Interviewer: A lone arginine stands out among the acidic and nonpolar residues of this mostly helical site. It belongs to a Bacillaceae protein annotated as containing a cytosolic fatty-acid binding protein domain.

The target sequence is MTLAETAQILQEIVQFYPGKINLERKTVQAWYRLMKTQNYEDVIDRLDRYAAEYKYAPLVHDLVEKPRPERNKDILEIISLWEANASGGPVQP

The starting antibody Fv is VH: EVQLQESGPSLVKPSQTLSLTCSVTGVRIRYHILNWIRKFPGNKFEYMGYINRNGQIYYNPSLKSRISFTRDTSKNQFYLKLNSVTTEDTATYYCAIQILIIWGAGTTVTVSS VL: DVVMTQSPVSLPVSLGDQASISCRSSQSFPKDLAFLYLHWFLQKPGQSPKLLIYKEDNLDSGVPDRFSGSGSGTDFTFKISRVEAEDLGVYFCFQRLKAPYTFGGGTKLEIK

Folding the sequences together gives this model.
């Protein structure tokens, strides 16, 4: 997305969370460094889903596309599932 | 690449309704603020109003009850109707999105008997 | 309505000159928010208006270094440090601080 689109994202956030985002030029430029590789429409979708769940304003991290290798929580969840299922091993011939 | 194209009649008689279509490619209009602007002879722009992504509409009070906007997100088009036109409505009409970042090419409409 | 008054109406220049275009609003913009609510457009003959982006706002977009904008309150300035042929046309300021949104009357940048 462009710098102008990034500024619009921040203005959309202010509509959900008045007084929680400081709309300064440097803030827009900082968000832009992460938002320039993001798709505007996808970020709007993420913002709408975020605002439906949370009372506090999002950080830029909450609205970027997350890396989705299962290296952190997903690995731990997989390990937990394996541990939960370890007692299910068959003893049947 | 985002493209907007206005279409409609180039000539409308006084008292008739002007109907224009903005066709959009490259983005999905349901996510964007959709704008209509016109430019009169003599380099004078008038902002006509918008439809926001929630479907809420703002009309410039100068156009009052003569104007209506609609959109069709499945066709990726949005529309302008201006009733009871006079020669004062002769202008080049533009559609625009993304807070006026991207404009259509414009369509010149002449209101004349 | 917020009235936007541009000056000059016509600005004849030679290529390579500095150009300065003024826009005054009838109402004050909140401090440090003009970059969100005041915009500049260039319209070349036969073309649609193009939004002008300052170098400070979009250095990575290929915007020419010669364009700059400044101002606060009611007084705003768009500057071109070295006018090139592609800069010729009519410049408009535009406010979206308060509806109805309004444009300035335009400044024609043309060759002497």
């Amino acid at each position: 997305m462009t710098l102008a689109e990034t500024a619009q994202i921040l203005q959309e956030i202010v509509q959900f969370y008045p007084g929680k985002i400081n709309l300064e030029r440097k803030t827009v430029q900082a968000w832009y460094r992460l938002m320039k590789t993001q798709n505007y429409e996808d970020v709007i979708d993420r913002l709408d889903r975020y605002a439906a769940e949370y009372k506090y304003a999002p950080l830029v991290h909450d609205l970027v596309e997350k890396p989705r290798p299962e290296r952190n929580k997903d690995i731990l969840e997989i390990i937990s599932l394996w541990e939960a299922n370890a007692s299910g091993g068959p003893v049947q011939p | 690449e985002v493209q907007l194209q206005e279409s409609g009649p180039s000539l409308v008689k006084p008292s008739q309704t002007l109907s224009l279509t903005c066709s959009v490619t490259g983005v999905r209009i349901r996510y964007h603020i959709l704008n209509w602007i016109r430019k009169f002879p003599g380099n004078k722009f008038e902002y006509m109003g918008y439809i926001n992504r929630n479907g809420q509409i703002y009309y410039n009070p100068s156009l009052k009850s003569r104007i209506s906007f609609t959109r069709d997100t499945s066709k990726n088009q949005f529309y302008l109707k201006l009733n009871s036109v006079t020669t004062e409505d002769t202008a080049t009409y533009y559609c625009a999105i993304q807070i006026l970042i991207i404009w259509g090419a414009g369509t010149t409409v002449t209101v004349s008997s | 309505d917020v009235v936007m008054t541009q000056s000059p109406v016509s600005l004849p220049v030679s290529l390579g000159d500095q150009a300065s275009i003024s826009c005054r609003s009838s109402q004050s913009f909140p401090k440090d928010l003009a970059f969100l609510y005041l915009h500049w457009f260039l319209q070349k003959p036969g073309q649609s208006p193009k939004l002008l982006i300052y170098k400070e706002d979009n250095l990575d977009s290929g915007v020419p270094d010669r364009f700059s904008g400044s101002g606060s309150g009611t007084d705003f300035t768009f500057k071109i440090s070295r006018v090139e042929a592609e800069d010729l046309g009519v410049y408009f300021c535009f406010q979206r601080l308060k509806a109805p949104y309004t444009f300035g009357g335009g400044t024609k940048l043309e060759i002497k």

How should we read the results?

Designer: All structures and outcomes are computed predictions, with no binding measured. Binder residues carry HC or LC, for heavy or light chain, and are numbered sequentially along each; unprefixed residues are the target's.

Interviewer: What do LC L36V and LC R96G do to the starting sequence?

Designer: Predicted affinity decreases. In CDR-L1, LC L36 rests against L23, whereas the shorter valine only grazes A7 and Q11. Glycine in CDR-L3 gives up the arginine's hydrogen bond to Q11. Either loss could matter.

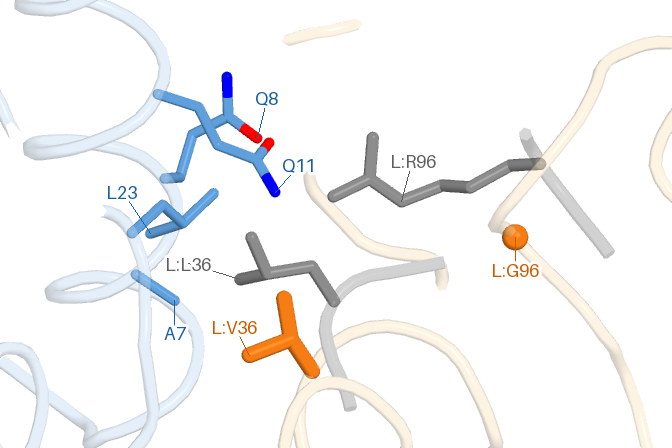
LC L36V and LC R96G near A7, Q8, Q11 and L23, with old side chains gray, new ones orange and target residues blue. Only one of the repeated predictions is pictured each time, with dashes for its possible hydrogen bonds; only those that persist from model to model count as bonds in the text.

Interviewer: And HC R53T with LC Y54Q?

Designer: The variant underperforms badly in silico, with no reliable binding mode. HC R53, in CDR-H2, lies against E12 and I44 and forms salt bridges with E12 and D48. Threonine lacks that reach and charge. Framework residue LC Y54 has no consistent target contact, so I suspect the lost arginine.

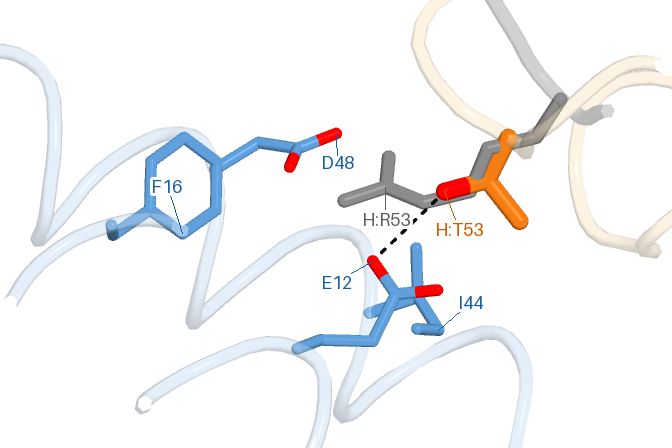
HC R53T with E12, F16, I44 and D48.

Interviewer: What about HC R53N with LC F35L?

Designer: Predicted affinity is far lower, and the model cannot place the antibody with confidence. Asparagine cannot form salt bridges, while leucine replaces the CDR-L1 ring that covers E24, R25 and V28. Both patches may suffer.

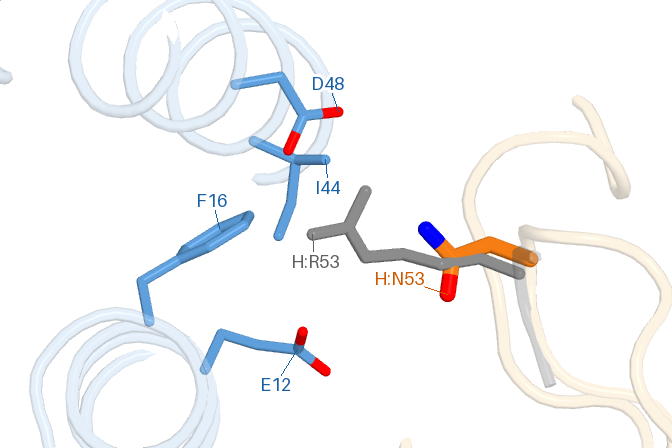
HC R53N, laid onto the parent's pose, with E12, F16, I44 and D48.

Interviewer: How do LC L36F and LC D57E fare?

Designer: Predicted affinity is essentially unchanged. The pose shifts, and the phenylalanine reaches beyond L23 to A7, Q11, E24 and V28. However, LC F35 loses E24, and the CDR-L2 glutamate keeps L3 but drops the aspartate's salt bridge to R25. Gains and losses may cancel, and the parent sequence stays.

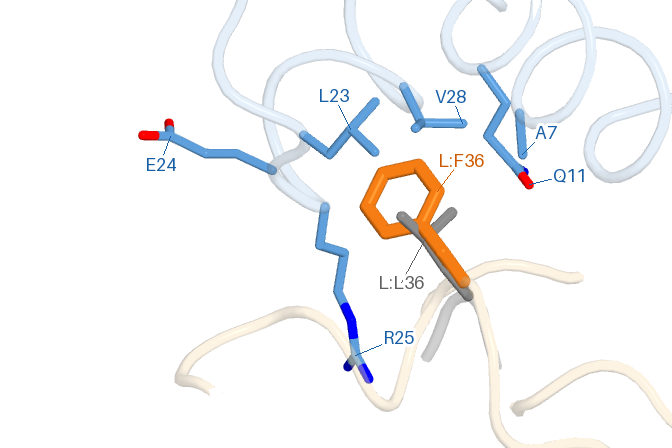
LC L36F with A7, Q11, L23, E24, R25 and V28.

Interviewer: Suppose we combine HC I33L and HC R53I?

Designer: The modelled interface deteriorates severely, leaving no dependable pose. HC I33, in CDR-H1, only brushes Q8 in the parent. Isoleucine at HC 53 might suit I44, but offers nothing to the acidic E12 and D48, which seems the likelier problem.

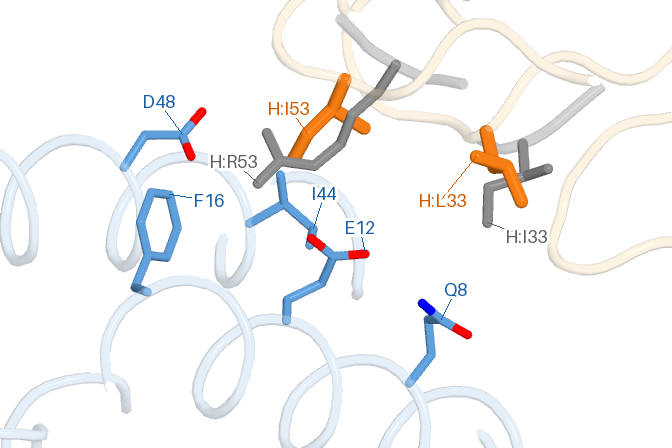
HC R53I and HC I33L with Q8, E12, F16, I44 and D48.

Interviewer: What happens with HC I33V and HC I101V?

Designer: Predicted affinity is lower. Each valine is one carbon shorter and apparently falls out of reach: HC 33 loses its faint touch on Q8, and HC 101, in CDR-H3, leaves A4. HC Q98 also stops packing against E5, and LC D57 loses its salt bridge to R25.

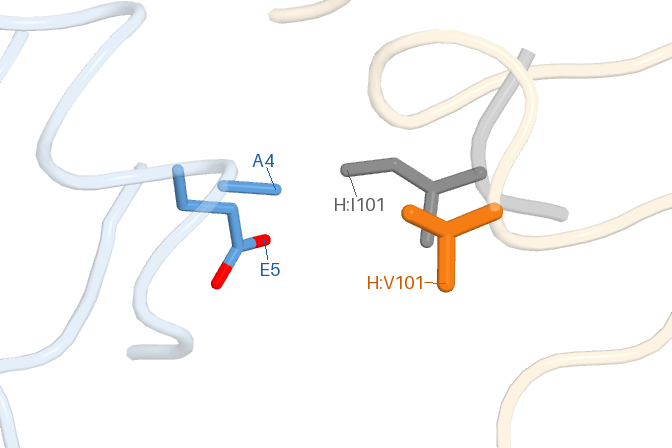
HC I101V with A4 and E5.

Interviewer: And LC F35Q alongside LC D57W?

Designer: Predicted affinity decreases sharply, and the docking becomes uncertain. Glutamine replaces the ring over E24, R25 and V28 with a flexible polar chain, while tryptophan puts uncharged bulk where aspartate pairs with R25. Either could unsettle the light chain's hold.

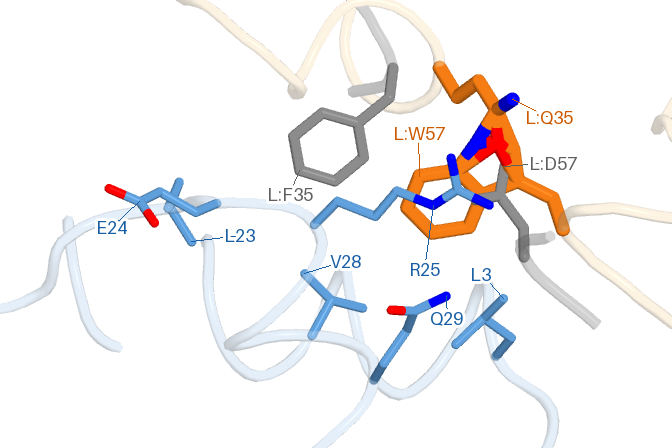
LC D57W and LC F35Q with L3, L23, E24, R25, V28 and Q29.

Interviewer: What comes of LC D32S and LC F35W?

Designer: This variant outperforms the parent in silico. LC D32 makes no steady contact, whereas serine settles against E24, perhaps because two negative charges no longer repel. Tryptophan covers E24, R25 and V28 as phenylalanine does, but with a broader ring. The credit cannot be divided, and both mutations enter the parent sequence.

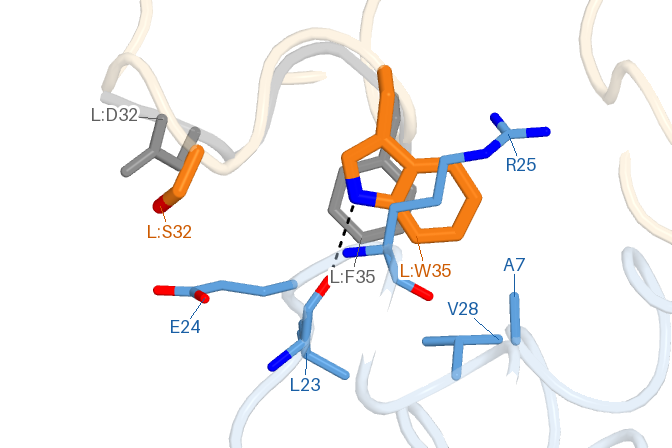
LC F35W and LC D32S with A7, L23, E24, R25 and V28.

Interviewer: From that parent, what about LC S32I and LC L36I?

Designer: The modelled interface deteriorates, although LC E56 gains a salt bridge to R25. Isoleucine at LC 32 still meets E24, but puts a hydrophobic group beside a charge. At LC 36, leucine touches Q11 and L23, while isoleucine keeps only L23, possibly because it branches nearer the backbone.

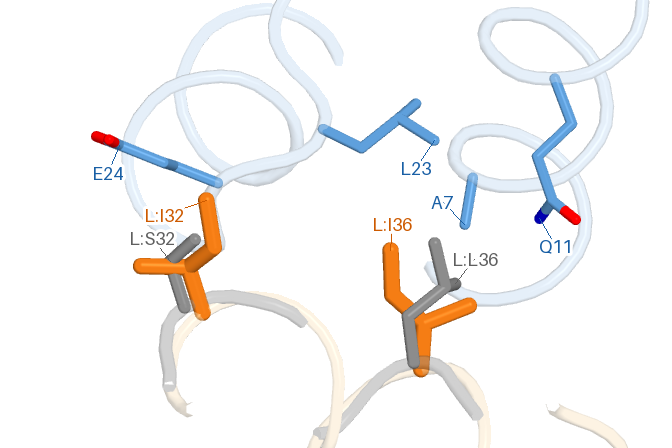
LC L36I and LC S32I with A7, Q11, L23 and E24.

Interviewer: How about HC I99Y with LC K55F?

Designer: It underperforms in silico. In CDR-H3, isoleucine contacts A4 and Q8, and tyrosine retains only A4. The CDR-L2 phenylalanine reaches L3 and A4, where lysine has no stable contact, but LC S32 leaves E24 and LC L33 leaves L23. The added bulk may displace CDR-L1.

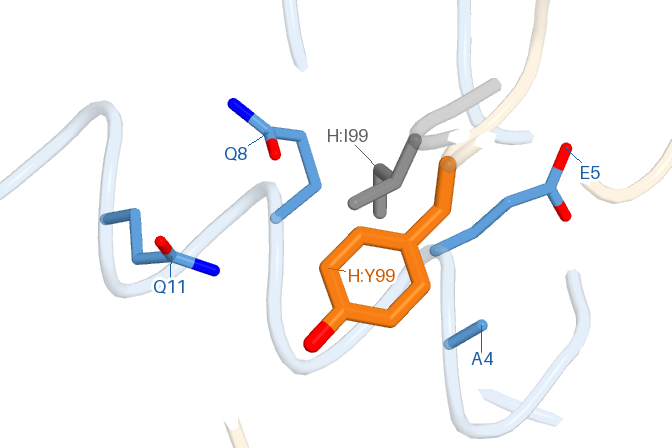
HC I99Y with A4, E5, Q8 and Q11.

Interviewer: What does HC R53K do together with LC R96G?

Designer: Predicted affinity is much lower, with no trustworthy pose. Lysine keeps the charge, but lacks the flat, branched tip that probably lets arginine engage both E12 and D48. Glycine again removes a hydrogen bond to Q11. An earlier variant with LC R96G still docks, which points toward the lysine without proving it.

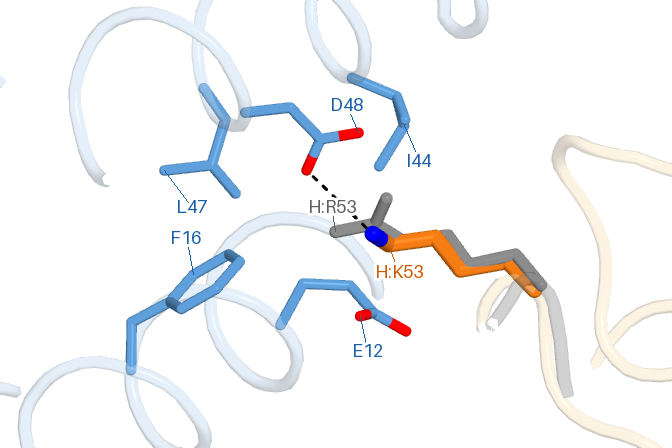
HC R53K with E12, F16, I44, L47 and D48.

Interviewer: And HC Y31L with LC Y37N?

Designer: Predicted affinity decreases. HC Y31, in CDR-H1, lies across E41, I44 and D45 and hydrogen-bonds to D45. Leucine keeps only E41 and I44. The asparagine loses a light touch on Q11 and L23, and LC S32 and LC L33 disengage. New contacts, including a salt bridge from HC R28 to D45, apparently fail to compensate.

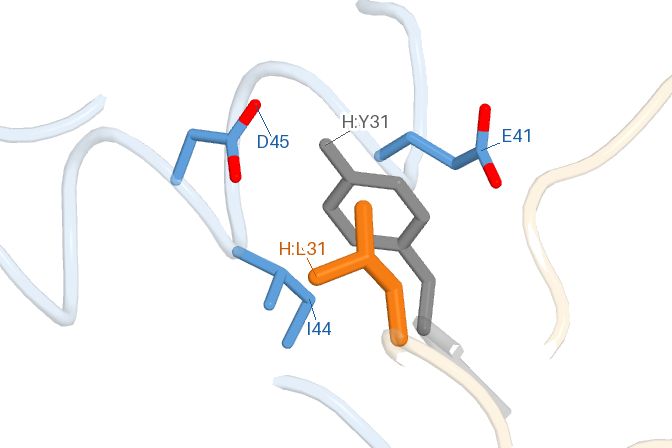
HC Y31L with E41, I44 and D45.

Interviewer: What of HC Y31T paired with LC W35F?

Designer: The modelled interface deteriorates greatly. Threonine keeps E41 and I44 but misses D45, its hydroxyl presumably unable to reach as far. Phenylalanine retains the tryptophan's partners and adds L23, yet LC S32 and LC L33 disengage again. HC H32 also loses its hydrogen bond to E41. These contacts only partly explain so large a drop.

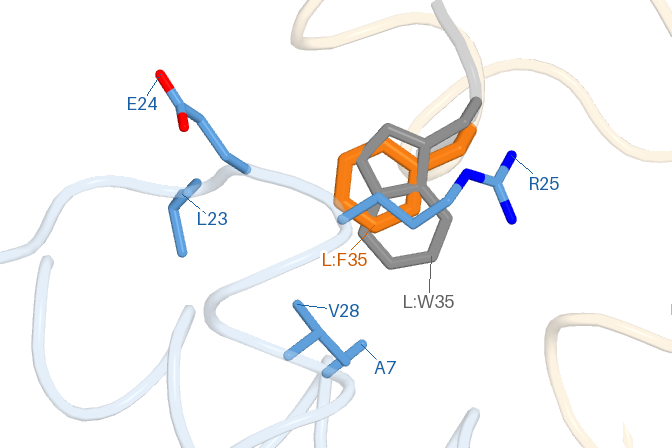
LC W35F with A7, L23, E24, R25 and V28.

Interviewer: How do HC I99F and HC I101F compare?

Designer: Predicted affinity holds about level, so neither is kept. HC 99 goes from packing against A4 and Q8 to skimming Q8, while HC 101 stays on A4. These rings seem tolerated but add little.

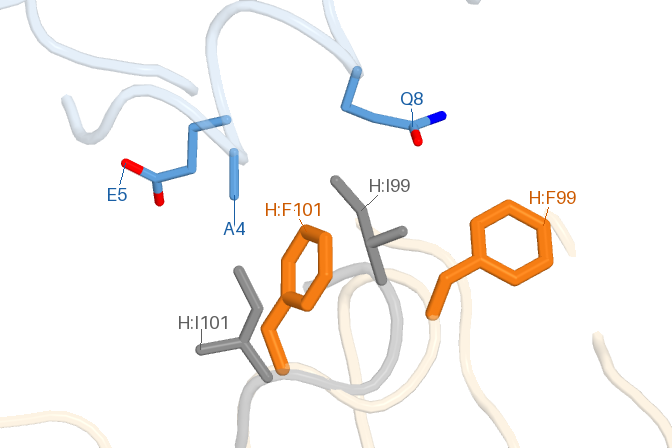
HC I99F and HC I101F with A4, E5 and Q8.

Interviewer: And HC H32Y with HC I99S?

Designer: Predicted affinity is higher. In CDR-H1, tyrosine preserves histidine's contact with Y40 and hydrogen bond to E41, and also packs against E41. Serine gives up A4 and only brushes Q8, while LC E56 gains a salt bridge to R25. The larger ring may fit better, or the smaller serine may free space. Both join the parent sequence.

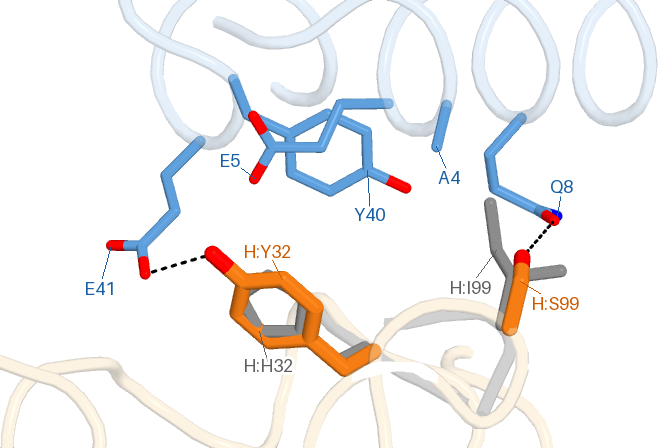
HC H32Y and HC I99S with A4, E5, Q8, Y40 and E41.

Interviewer: What about LC E56D and LC R96T?

Designer: The variant matches its parent in silico and is not adopted. LC E56, in CDR-L2, forms a salt bridge with R25 and a hydrogen bond with Q29; the shorter aspartate hardly reaches either. Threonine loses the arginine's now marginal contact with Q8 and Q11. The contacts do not explain why this costs so little.

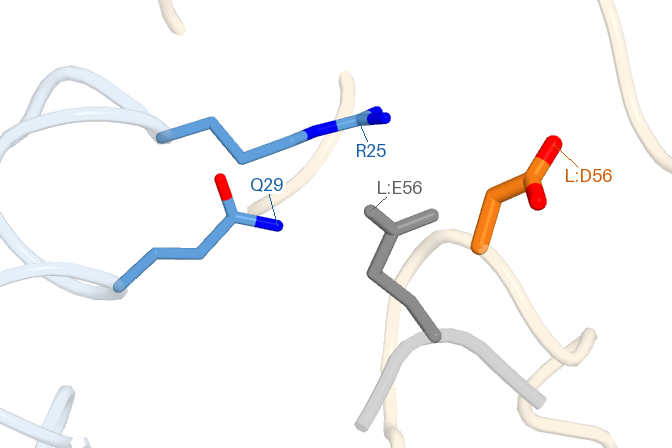
LC E56D with R25 and Q29.

Interviewer: And HC Y31W with HC S99G?

Designer: Predicted affinity is far lower, and no convincing pose emerges. Tryptophan lacks the hydroxyl that bonds to D45 and may crowd E41 and I44. Glycine removes only a slight touch on Q8, though it could loosen CDR-H3.

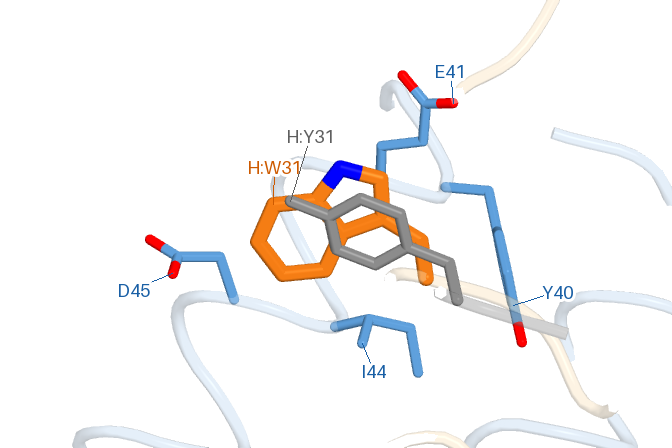
HC Y31W with Y40, E41, I44 and D45.

Interviewer: Which design is best overall?

Designer: The one carrying HC H32Y, HC I99S, LC D32S and LC F35W. Its predicted affinity is far higher than at the start, and its interface is modelled confidently.

Its sequence is VH: EVQLQESGPSLVKPSQTLSLTCSVTGVRIRYYILNWIRKFPGNKFEYMGYINRNGQIYYNPSLKSRISFTRDTSKNQFYLKLNSVTTEDTATYYCAIQSLIIWGAGTTVTVSS VL: DVVMTQSPVSLPVSLGDQASISCRSSQSFPKSLAWLYLHWFLQKPGQSPKLLIYKEDNLDSGVPDRFSGSGSGTDFTFKISRVEAEDLGVYFCFQRLKAPYTFGGGTKLEIK

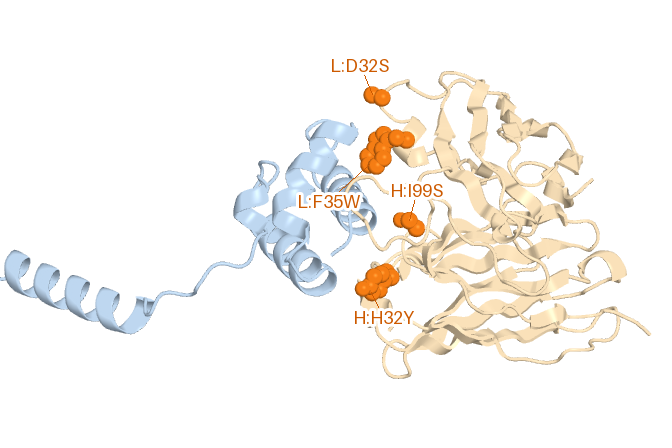
The final complex, with the target pale blue, the binder pale orange and side chains differing from the start as orange spheres.

Interviewer: So what does this target want from a binder?

Designer: The predictions favor arginines and tyrosines on its acidic face: HC R53 between E12 and D48, HC R28 at E41, HC R30 at D45, HC Y31 across I44 with its hydroxyl at D45, and HC Y32 against Y40 and E41. HC Q98 adds a hydrogen bond to E5.

On the light chain, they favor a broad aromatic, LC W35, covering E24, R25 and V28 and hydrogen-bonding to the L23 backbone. Small, neutral LC S32 suits E24, and leucines at LC 33 and LC 36 rest on L23. The salt bridge from LC E56 to R25 appears dispensable, and HC 99 needs no bulk.

Although the mutations all come in pairs, the predictions argue against replacing HC R53, even with lysine, exchanging HC Y31, removing the ring at LC 35, or putting valine or isoleucine at LC 36.